# Fitting a helical minibinder to a UspA domain surface

This site on a UspA domain-containing protein from an unclassified Escherichia posed a problem of mixed chemistry. Aromatic and aliphatic side chains lay among arginines and an exposed loop, so a binder had to cover nonpolar surface while accommodating charges and backbone polar groups.

Target sequence: MYRNIVIPVNVFSRDDREQAFLHAQFFANVSSGHVHLLGFIPEYLRVLERGYISDMHRFKEGLRGQAVCRLAHIAEQLVLPEGFIHTYVHFGTLPEGIKELAEQQLADVIVLGATQELGFIDMLRQFSVPLLVI

Starting minibinder, 93 residues: SEIEEIAEEAIDQIQELIDKLEKAKDKKEADEVIDDFFEEHRDEFNENLDKVIDFYNELPEEGDKEYLVDDDEVFLEVMEQLERLEEVVEKFE

Predicted starting complex, target first:
């Protein structure tokens, strides 16, 4: 039974999300479940934080503003009842963001795209929530 | 358009840096490449990147969703190149 589904989304990527969203939408609809979209901002920051961007706070807040708007647009592609789609934006390490959200929302599954290079899968395997890689 | 030209300039700068980093053999050389690039280009790069980010942050109201899809392709290309830059730098970690 899938009451709470977590889907991490790179909000600045052209990655194909179609299969992950179709599966999550199907599971949520048959279970009257919620979808939690975790929008993450990739870490562009190591080079730039070496002092090459003069106001990193302003830069990061600009990216957060864009991430919020893009994730809202992405969320509209899911067909679920009102109140069953939730969005969150995360700066930081993605595995920590996924674990934290999954614990807060009592997630039953984490849905990942099959085409993603996921160097953090080993870290997520130690977490008790099932992973679905589509 | 003016924002497309600014974004394309930022993309060119990022790609030049990536090309030089791909030729570096170790972290010491990569650090020198990065330092030399920004010694020469920092002010211009920051100005271009700030303009791109500021332009797109002024757009996102809920009523402009169709506009965002059609007009933000160059923004996504900038972000894609920044992500690729980070991936290249990461191999020297």

All structures and effects described here came from comparing computed models of the complex, and none was measured. Each candidate was built from, and compared with, the working design, meaning the best one up to that point.

## The nonpolar contacts of binder helices 2 and 4

The first candidate combined Phe38Met, Leu49Gln, Leu76Lys and Met79Leu. On the target, Phe38 had contacted Val47 and Tyr52, and Leu49 had contacted Phe59. Leu76 had rested against target Phe12, Arg14 and Arg70, and Met79 against Phe12, Tyr44 and Leu63. The set was predicted to destabilize the complex greatly, and no reliable binding arrangement emerged. Placing a lysine beside two target arginines may have contributed.

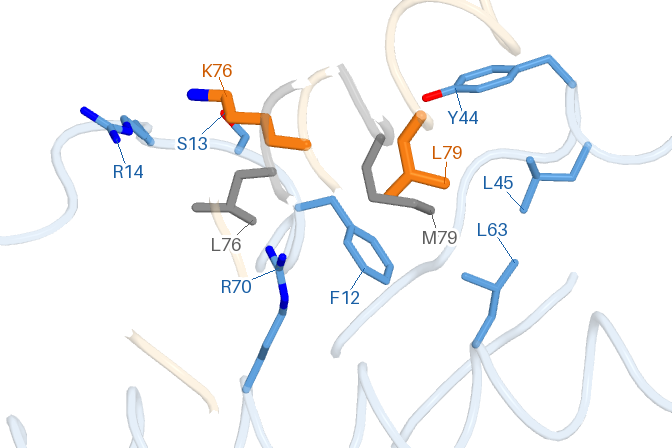
Met79Leu and Leu76Lys near target Phe12, Arg14, Tyr44 and Arg70, with old side chains gray, new ones orange and target residues blue. Each close-up shows one of several predicted models, with close polar atoms joined by dashes; the description keeps to bonds found in a majority of the models.

Leu82Lys replaced a helix 4 leucine that lay against target Tyr44. This substitution was predicted to destabilize the complex. Lysine still reached Tyr44, but binder Met79 no longer did, and the salt bridge from binder Asp50 to target Arg58 disappeared. A charge probably suited this nonpolar patch poorly.

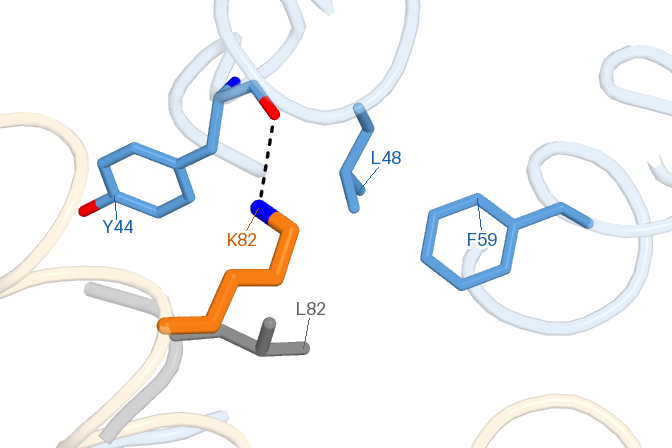
Leu82Lys with target Tyr44, Leu48 and Phe59.

Ile34Tyr, Phe38Tyr, Asn57Ser and Glu83Ile came together. Ile34 and Phe38 had shared target Val47 and Tyr52, with Ile34 also touching Arg50. Asn57 had hydrogen-bonded to the backbone of target Gly62, and Glu83 had met target Pro42 and Tyr44. Severe destabilization was predicted. The binder could not be placed with confidence, leaving no contacts to explain the result.

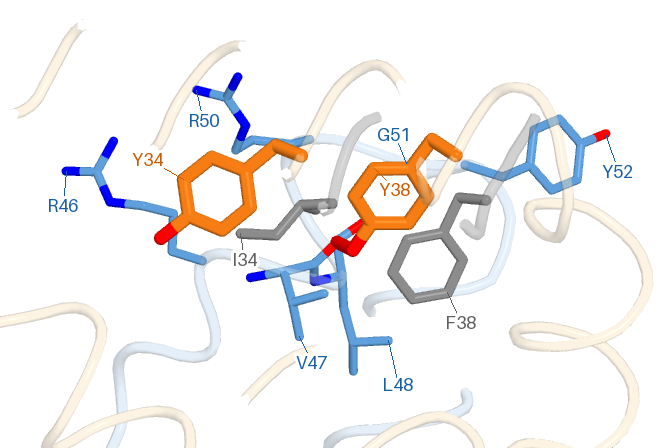
Phe38Tyr and Ile34Tyr near target Val47, Arg50 and Tyr52.

Phe38Lys, on its own, changed the helix 2 ring that sat against target Val47 and Tyr52. It was predicted to stabilize the complex and became the working design. Lysine hydrogen-bonded to the backbone of target Arg50 and contacted Gly51, while binder Leu17 and Phe37 moved against target Tyr52 and binder Asn46 gained a hydrogen bond to target Ser54. A flexible donor apparently suited the exposed backbone here.

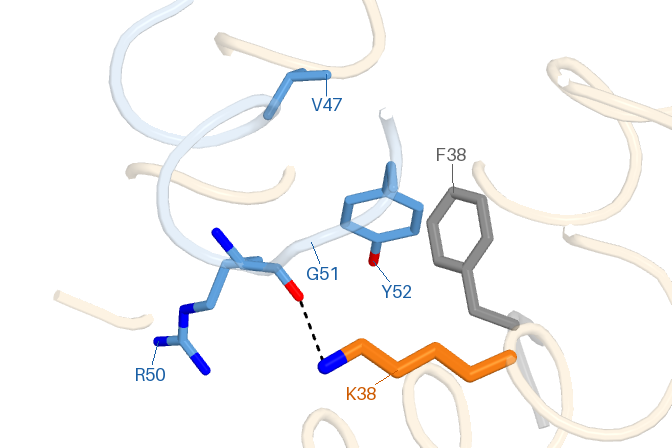
Phe38Lys with target Val47, Arg50, Gly51 and Tyr52.

Another candidate carried Ile53Asn, Lys65Thr, Phe75Asn and Met79Ser. Binder Ile53 had covered target Phe59 and Gly62, and Lys65 had no persistent partner. Phe75 had contacted target Phe12, Gln66 and Arg70, and Met79 had touched Phe12, Tyr44 and Leu63. The combination was predicted to destabilize the complex heavily, with no dependable fit found. Making three nonpolar contacts polar at once was the likely cause.

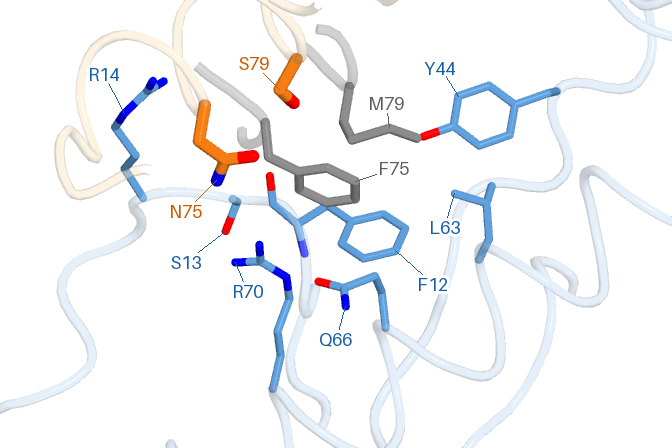
Phe75Asn and Met79Ser, laid onto the earlier design's pose, near target Phe12, Tyr44, Leu63 and Gln66.

## The target's Gly51 to Ser54 loop and the Arg14 edge

Lys38Tyr, Arg42Leu and Asn46Leu were joined by Glu83Tyr. The first three had hydrogen-bonded to the target backbone: Lys38 at Arg50, Arg42 at Gly51, and Asn46 at Tyr52 and Ser54. Glu83 had touched target Pro42 and Tyr44. The model predicted strong destabilization. The binder shifted, with Leu46 against target Leu48 and Tyr52, and Tyr83 against Phe12 and Pro42. None of those backbone hydrogen bonds survived, which plausibly explained much of the loss.

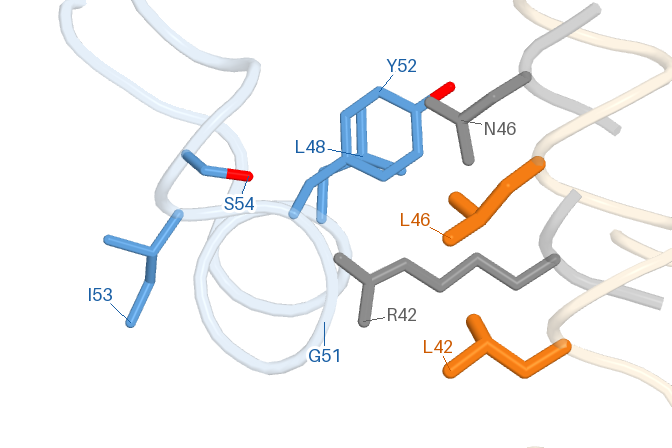
Asn46Leu and Arg42Leu beside target Gly51, Tyr52, Ile53 and Ser54.

Glu73Leu, Glu77Asp, Met79Ile and Glu87Asp altered helix 4 and the preceding loop. Glu73 had made a salt bridge and a backbone hydrogen bond with target Arg14, which Glu77 only grazed. Met79 had spanned target Phe12, Tyr44 and Leu63, and Glu87 had no lasting contact. Together they were predicted to destabilize the complex. Asp77 paired with Arg14, but Leu73 hardly touched the target and Ile79 kept only Phe12. The branched isoleucine may have lacked methionine's reach.

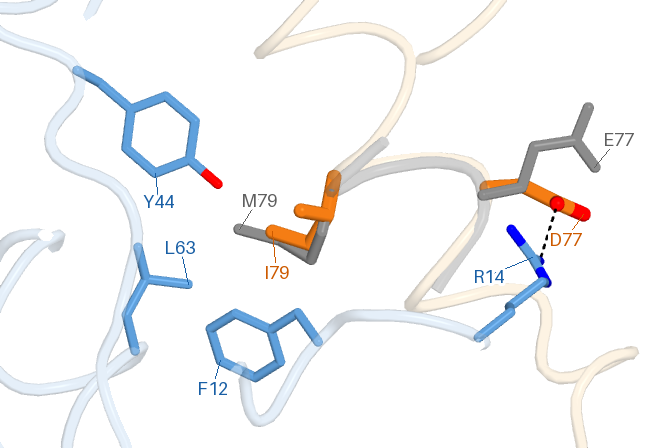
Met79Ile and Glu77Asp with target Phe12, Arg14, Tyr44 and Leu63.

Leu17Val, Leu21Phe, Glu73Asp and Phe75Tyr followed. Leu17 had touched target Tyr52, as had Leu21 faintly. Glu73 had engaged target Arg14, and Phe75 had lain against Phe12, Gln66 and Arg70. Predicted stability was essentially unchanged, and the working design stood. Asp73 switched to target Arg70, which binder Asp72 released, and the other three kept their partners. Preserving each side chain's general character probably made the set tolerable.

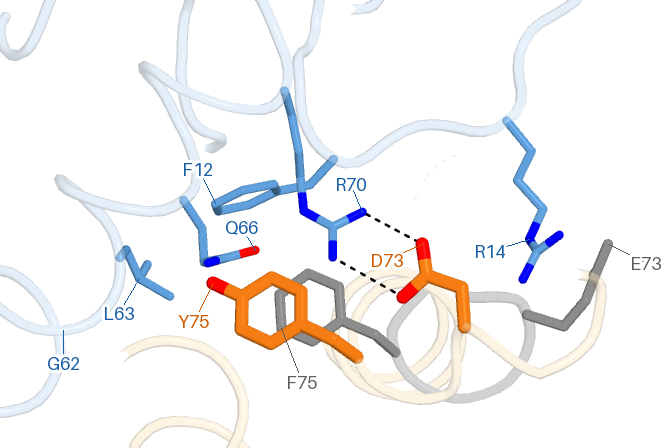
Phe75Tyr and Glu73Asp near target Phe12, Arg14, Gln66 and Arg70.

## Helices 2 and 3 along the target's Arg50 to Cys69 stretch

Ile53Asn alone changed the binder residue covering target Phe59 and Gly62. It was predicted to destabilize the complex sharply. Asparagine kept Phe59 but left Gly62, and farther away binder Asp31 and Ile34 lost target Arg50. Glycine leaves a shallow hollow on a helix, and an amide was probably a poor replacement for the hydrocarbon filling it.

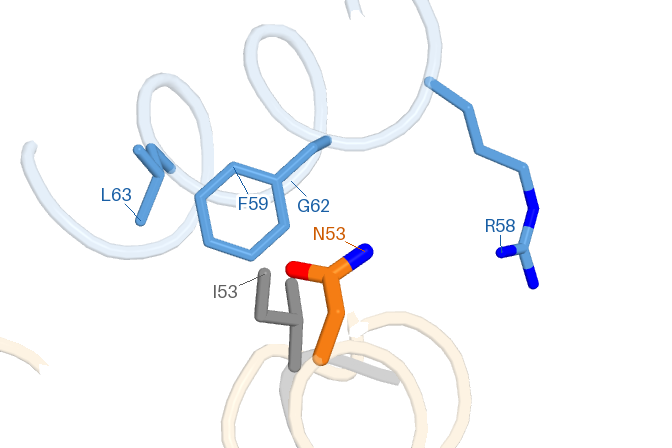
Binder Ile53Asn with target Phe59, Gly62 and Leu63.

Ile34Tyr, Lys38Asp, Asp50Tyr and Glu93Tyr formed one candidate. Ile34 had contacted target Arg50 and Tyr52, and Lys38 had bonded to the Arg50 backbone. Asp50 and Glu93 had made salt bridges with target Arg58 and Arg50, respectively. The prediction was a less stable complex. Tyr34 kept its partners, and Asp38 paired with Arg50 and hydrogen-bonded to Tyr52. However, Tyr50 only brushed Arg58, and Tyr93 retained just a contact with target Arg46. The new polar contacts seemingly failed to repay those lost.

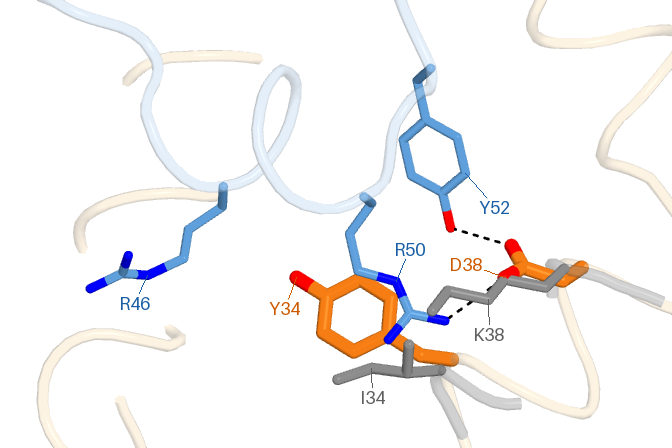
Ile34Tyr and Lys38Asp near target Arg46, Arg50 and Tyr52, with the old binder laid onto the new pose.

Tyr67Phe removed a hydroxyl from a helix 3 residue with no regular target contact. The substitution was predicted to stabilize the complex and was carried forward alongside Lys38. Phe67 had no regular contact either, although distant binder Glu86 and Glu90 formed salt bridges with target Arg46. The local contacts did not explain the gain.

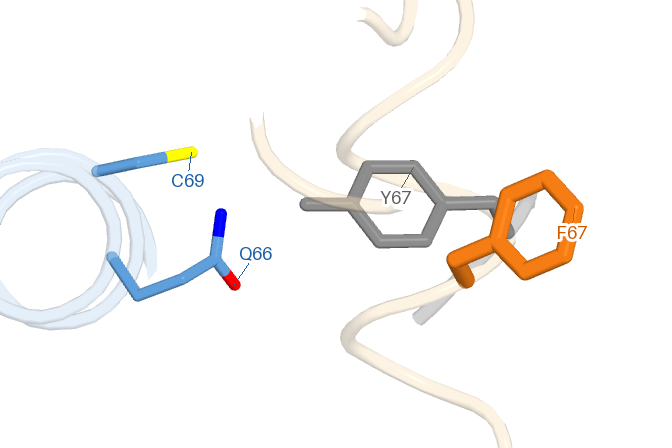
Tyr67Phe near target Gln66 and Cys69.

Lys38Phe restored the original ring in place of the lysine that met target Gly51 and the Arg50 backbone. A large destabilization was predicted. Phe38 touched only target Val47, binder Leu17 and Phe37 left target Tyr52, and binder Asn46 lost a hydrogen bond to Ser54. In these surroundings, lysine appeared to support a whole group of loop contacts.

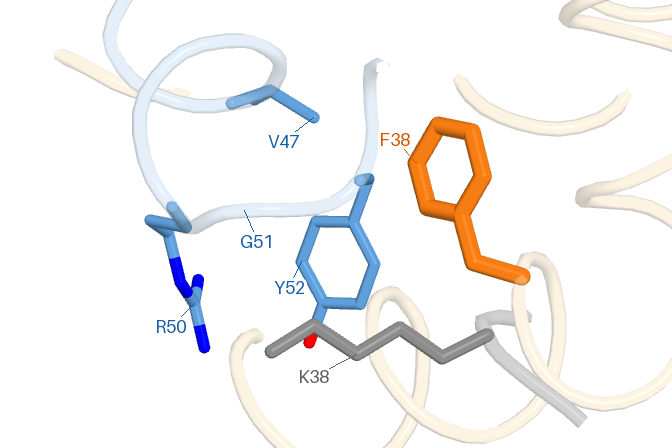
Lys38Phe with target Val47, Arg50, Gly51 and Tyr52.

## The Tyr44 patch and the flanks of target Phe59

Glu83Asp shortened the helix 4 acid lying against target Pro42 and Tyr44. It was predicted to leave stability about the same and was not retained. Aspartate hydrogen-bonded to Tyr44, perhaps offsetting the lost packing.

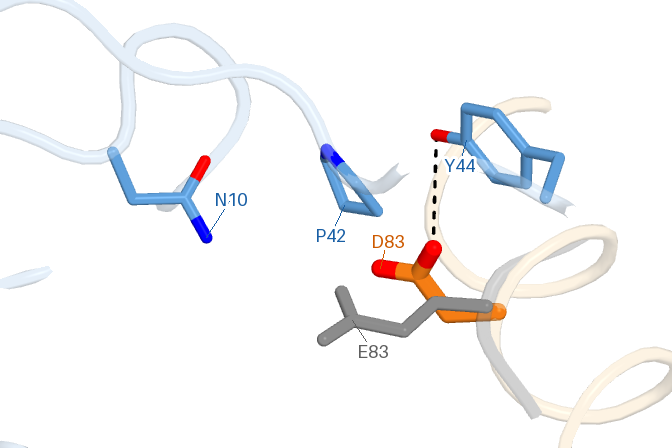
Glu83Asp with target Asn10, Pro42 and Tyr44.

Ile34Leu, Lys38Phe, Asp50Phe and Pro60Ala all fell in helix 2. Ile34 had touched target Arg50 and Tyr52, Lys38 had met Gly51 and the Arg50 backbone, Asp50 had paired with target Arg58, and Pro60 had no consistent partner. This candidate was predicted to stabilize the complex and became the working design. Phe50 spread across target Ile53, Asp55, Arg58 and Phe59. Leu34 contacted target Val47 and Tyr52, Phe38 sat against Tyr52, and both Ala60 and binder Phe67 reached target Cys69. Broader nonpolar coverage was a plausible reason, though no substitution could be credited individually. Since Lys38Phe alone had been unfavorable, its companions apparently accommodated or outweighed it.

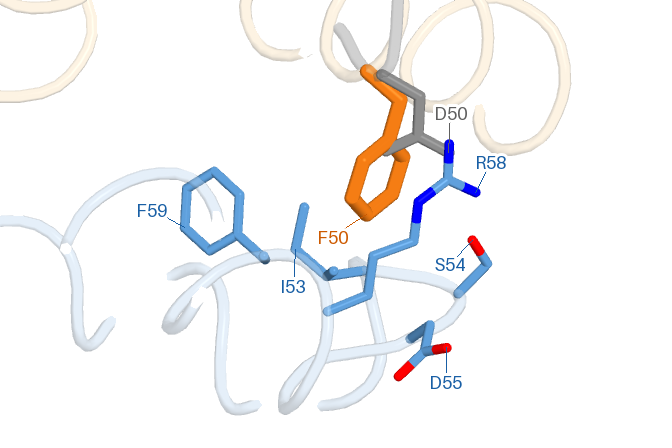
Asp50Phe with target Ile53, Asp55, Arg58 and Phe59.

Phe38Tyr, Asn46Gly, Asn57Thr and Phe67Glu were applied together. Phe38 had contacted target Tyr52, and Phe67 had contacted Cys69 and Arg70. Asn46 had hydrogen-bonded to target Tyr52 and Ser54, and Asn57 to Gly62 and Gln66. The complex was predicted to be far less stable. Tyr38 added target Gly51, but Gly46 scarcely met the loop, Thr57 kept only the Gly62 backbone bond, and Glu67 lost contact. Losing both amides probably mattered, and glycine may also have loosened the helix.

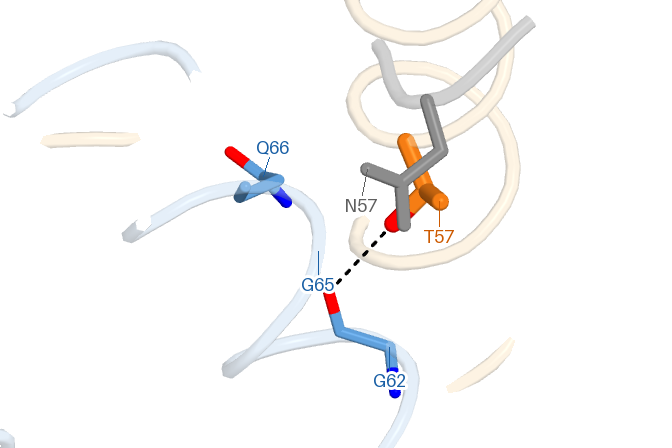
Asn57Thr with target Gly62, Gly65 and Gln66.

Glu86Lys reversed a helix 4 charge that had paired with target Arg46, while the residue also touched Tyr44 and bonded to the Val47 backbone. No appreciable change in stability was predicted, so Glu86 stayed. Lysine lay against target Glu43 and Val47, and binder Glu90 also lost its bridge to Arg46. Those salt bridges seemed to contribute little, or the new contacts compensated.

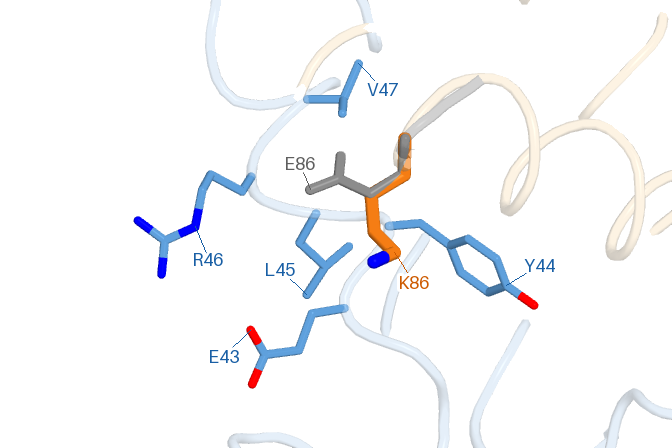
Glu86Lys with target Glu43, Tyr44, Arg46 and Val47.

## The interface as a whole

The best design differed from the start by Ile34Leu, Asp50Phe, Pro60Ala and Tyr67Phe, with position 38 back at phenylalanine. It was predicted to form a far more stable complex than the start, with a confidently modelled interface.

Its sequence: SEIEEIAEEAIDQIQELIDKLEKAKDKKEADEVLDDFFEEHRDEFNENLFKVIDFYNELAEEGDKEFLVDDDEVFLEVMEQLERLEEVVEKFE

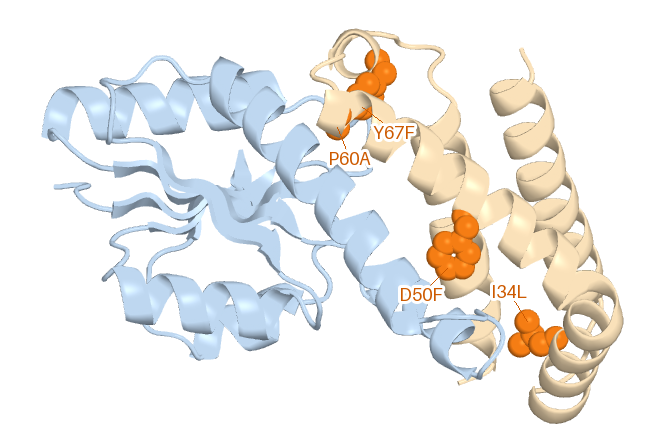
The whole complex, with the target pale blue, the binder pale orange and side chains that differ from the start as orange spheres.

The predictions favored nonpolar side chains along the target's hydrophobic stretch. The clearest cases were binder Ile53 over target Phe59 and Gly62, and binder Leu82 near target Tyr44 and Leu48, where asparagine and lysine, respectively, were unfavorable on their own. Combined substitutions also supported an aromatic residue at binder position 75 and methionine at 79 against target Phe12, phenylalanine at 50 beside target Phe59, and leucine at 34 against target Val47 and Tyr52. Phenylalanine was preferred to tyrosine at binder position 67.

Along the target's exposed backbone, the predictions favored keeping hydrogen-bonding side chains at binder Arg42, Asn46 and Asn57, although these were never changed singly. Position 38 depended on context, with lysine preferred until helix 2 was repacked. The acids at 83 and 86 each tolerated a substitution. Overall, the models argued against making the central nonpolar contacts polar, stripping the backbone partners, or judging a design by its peripheral salt bridges.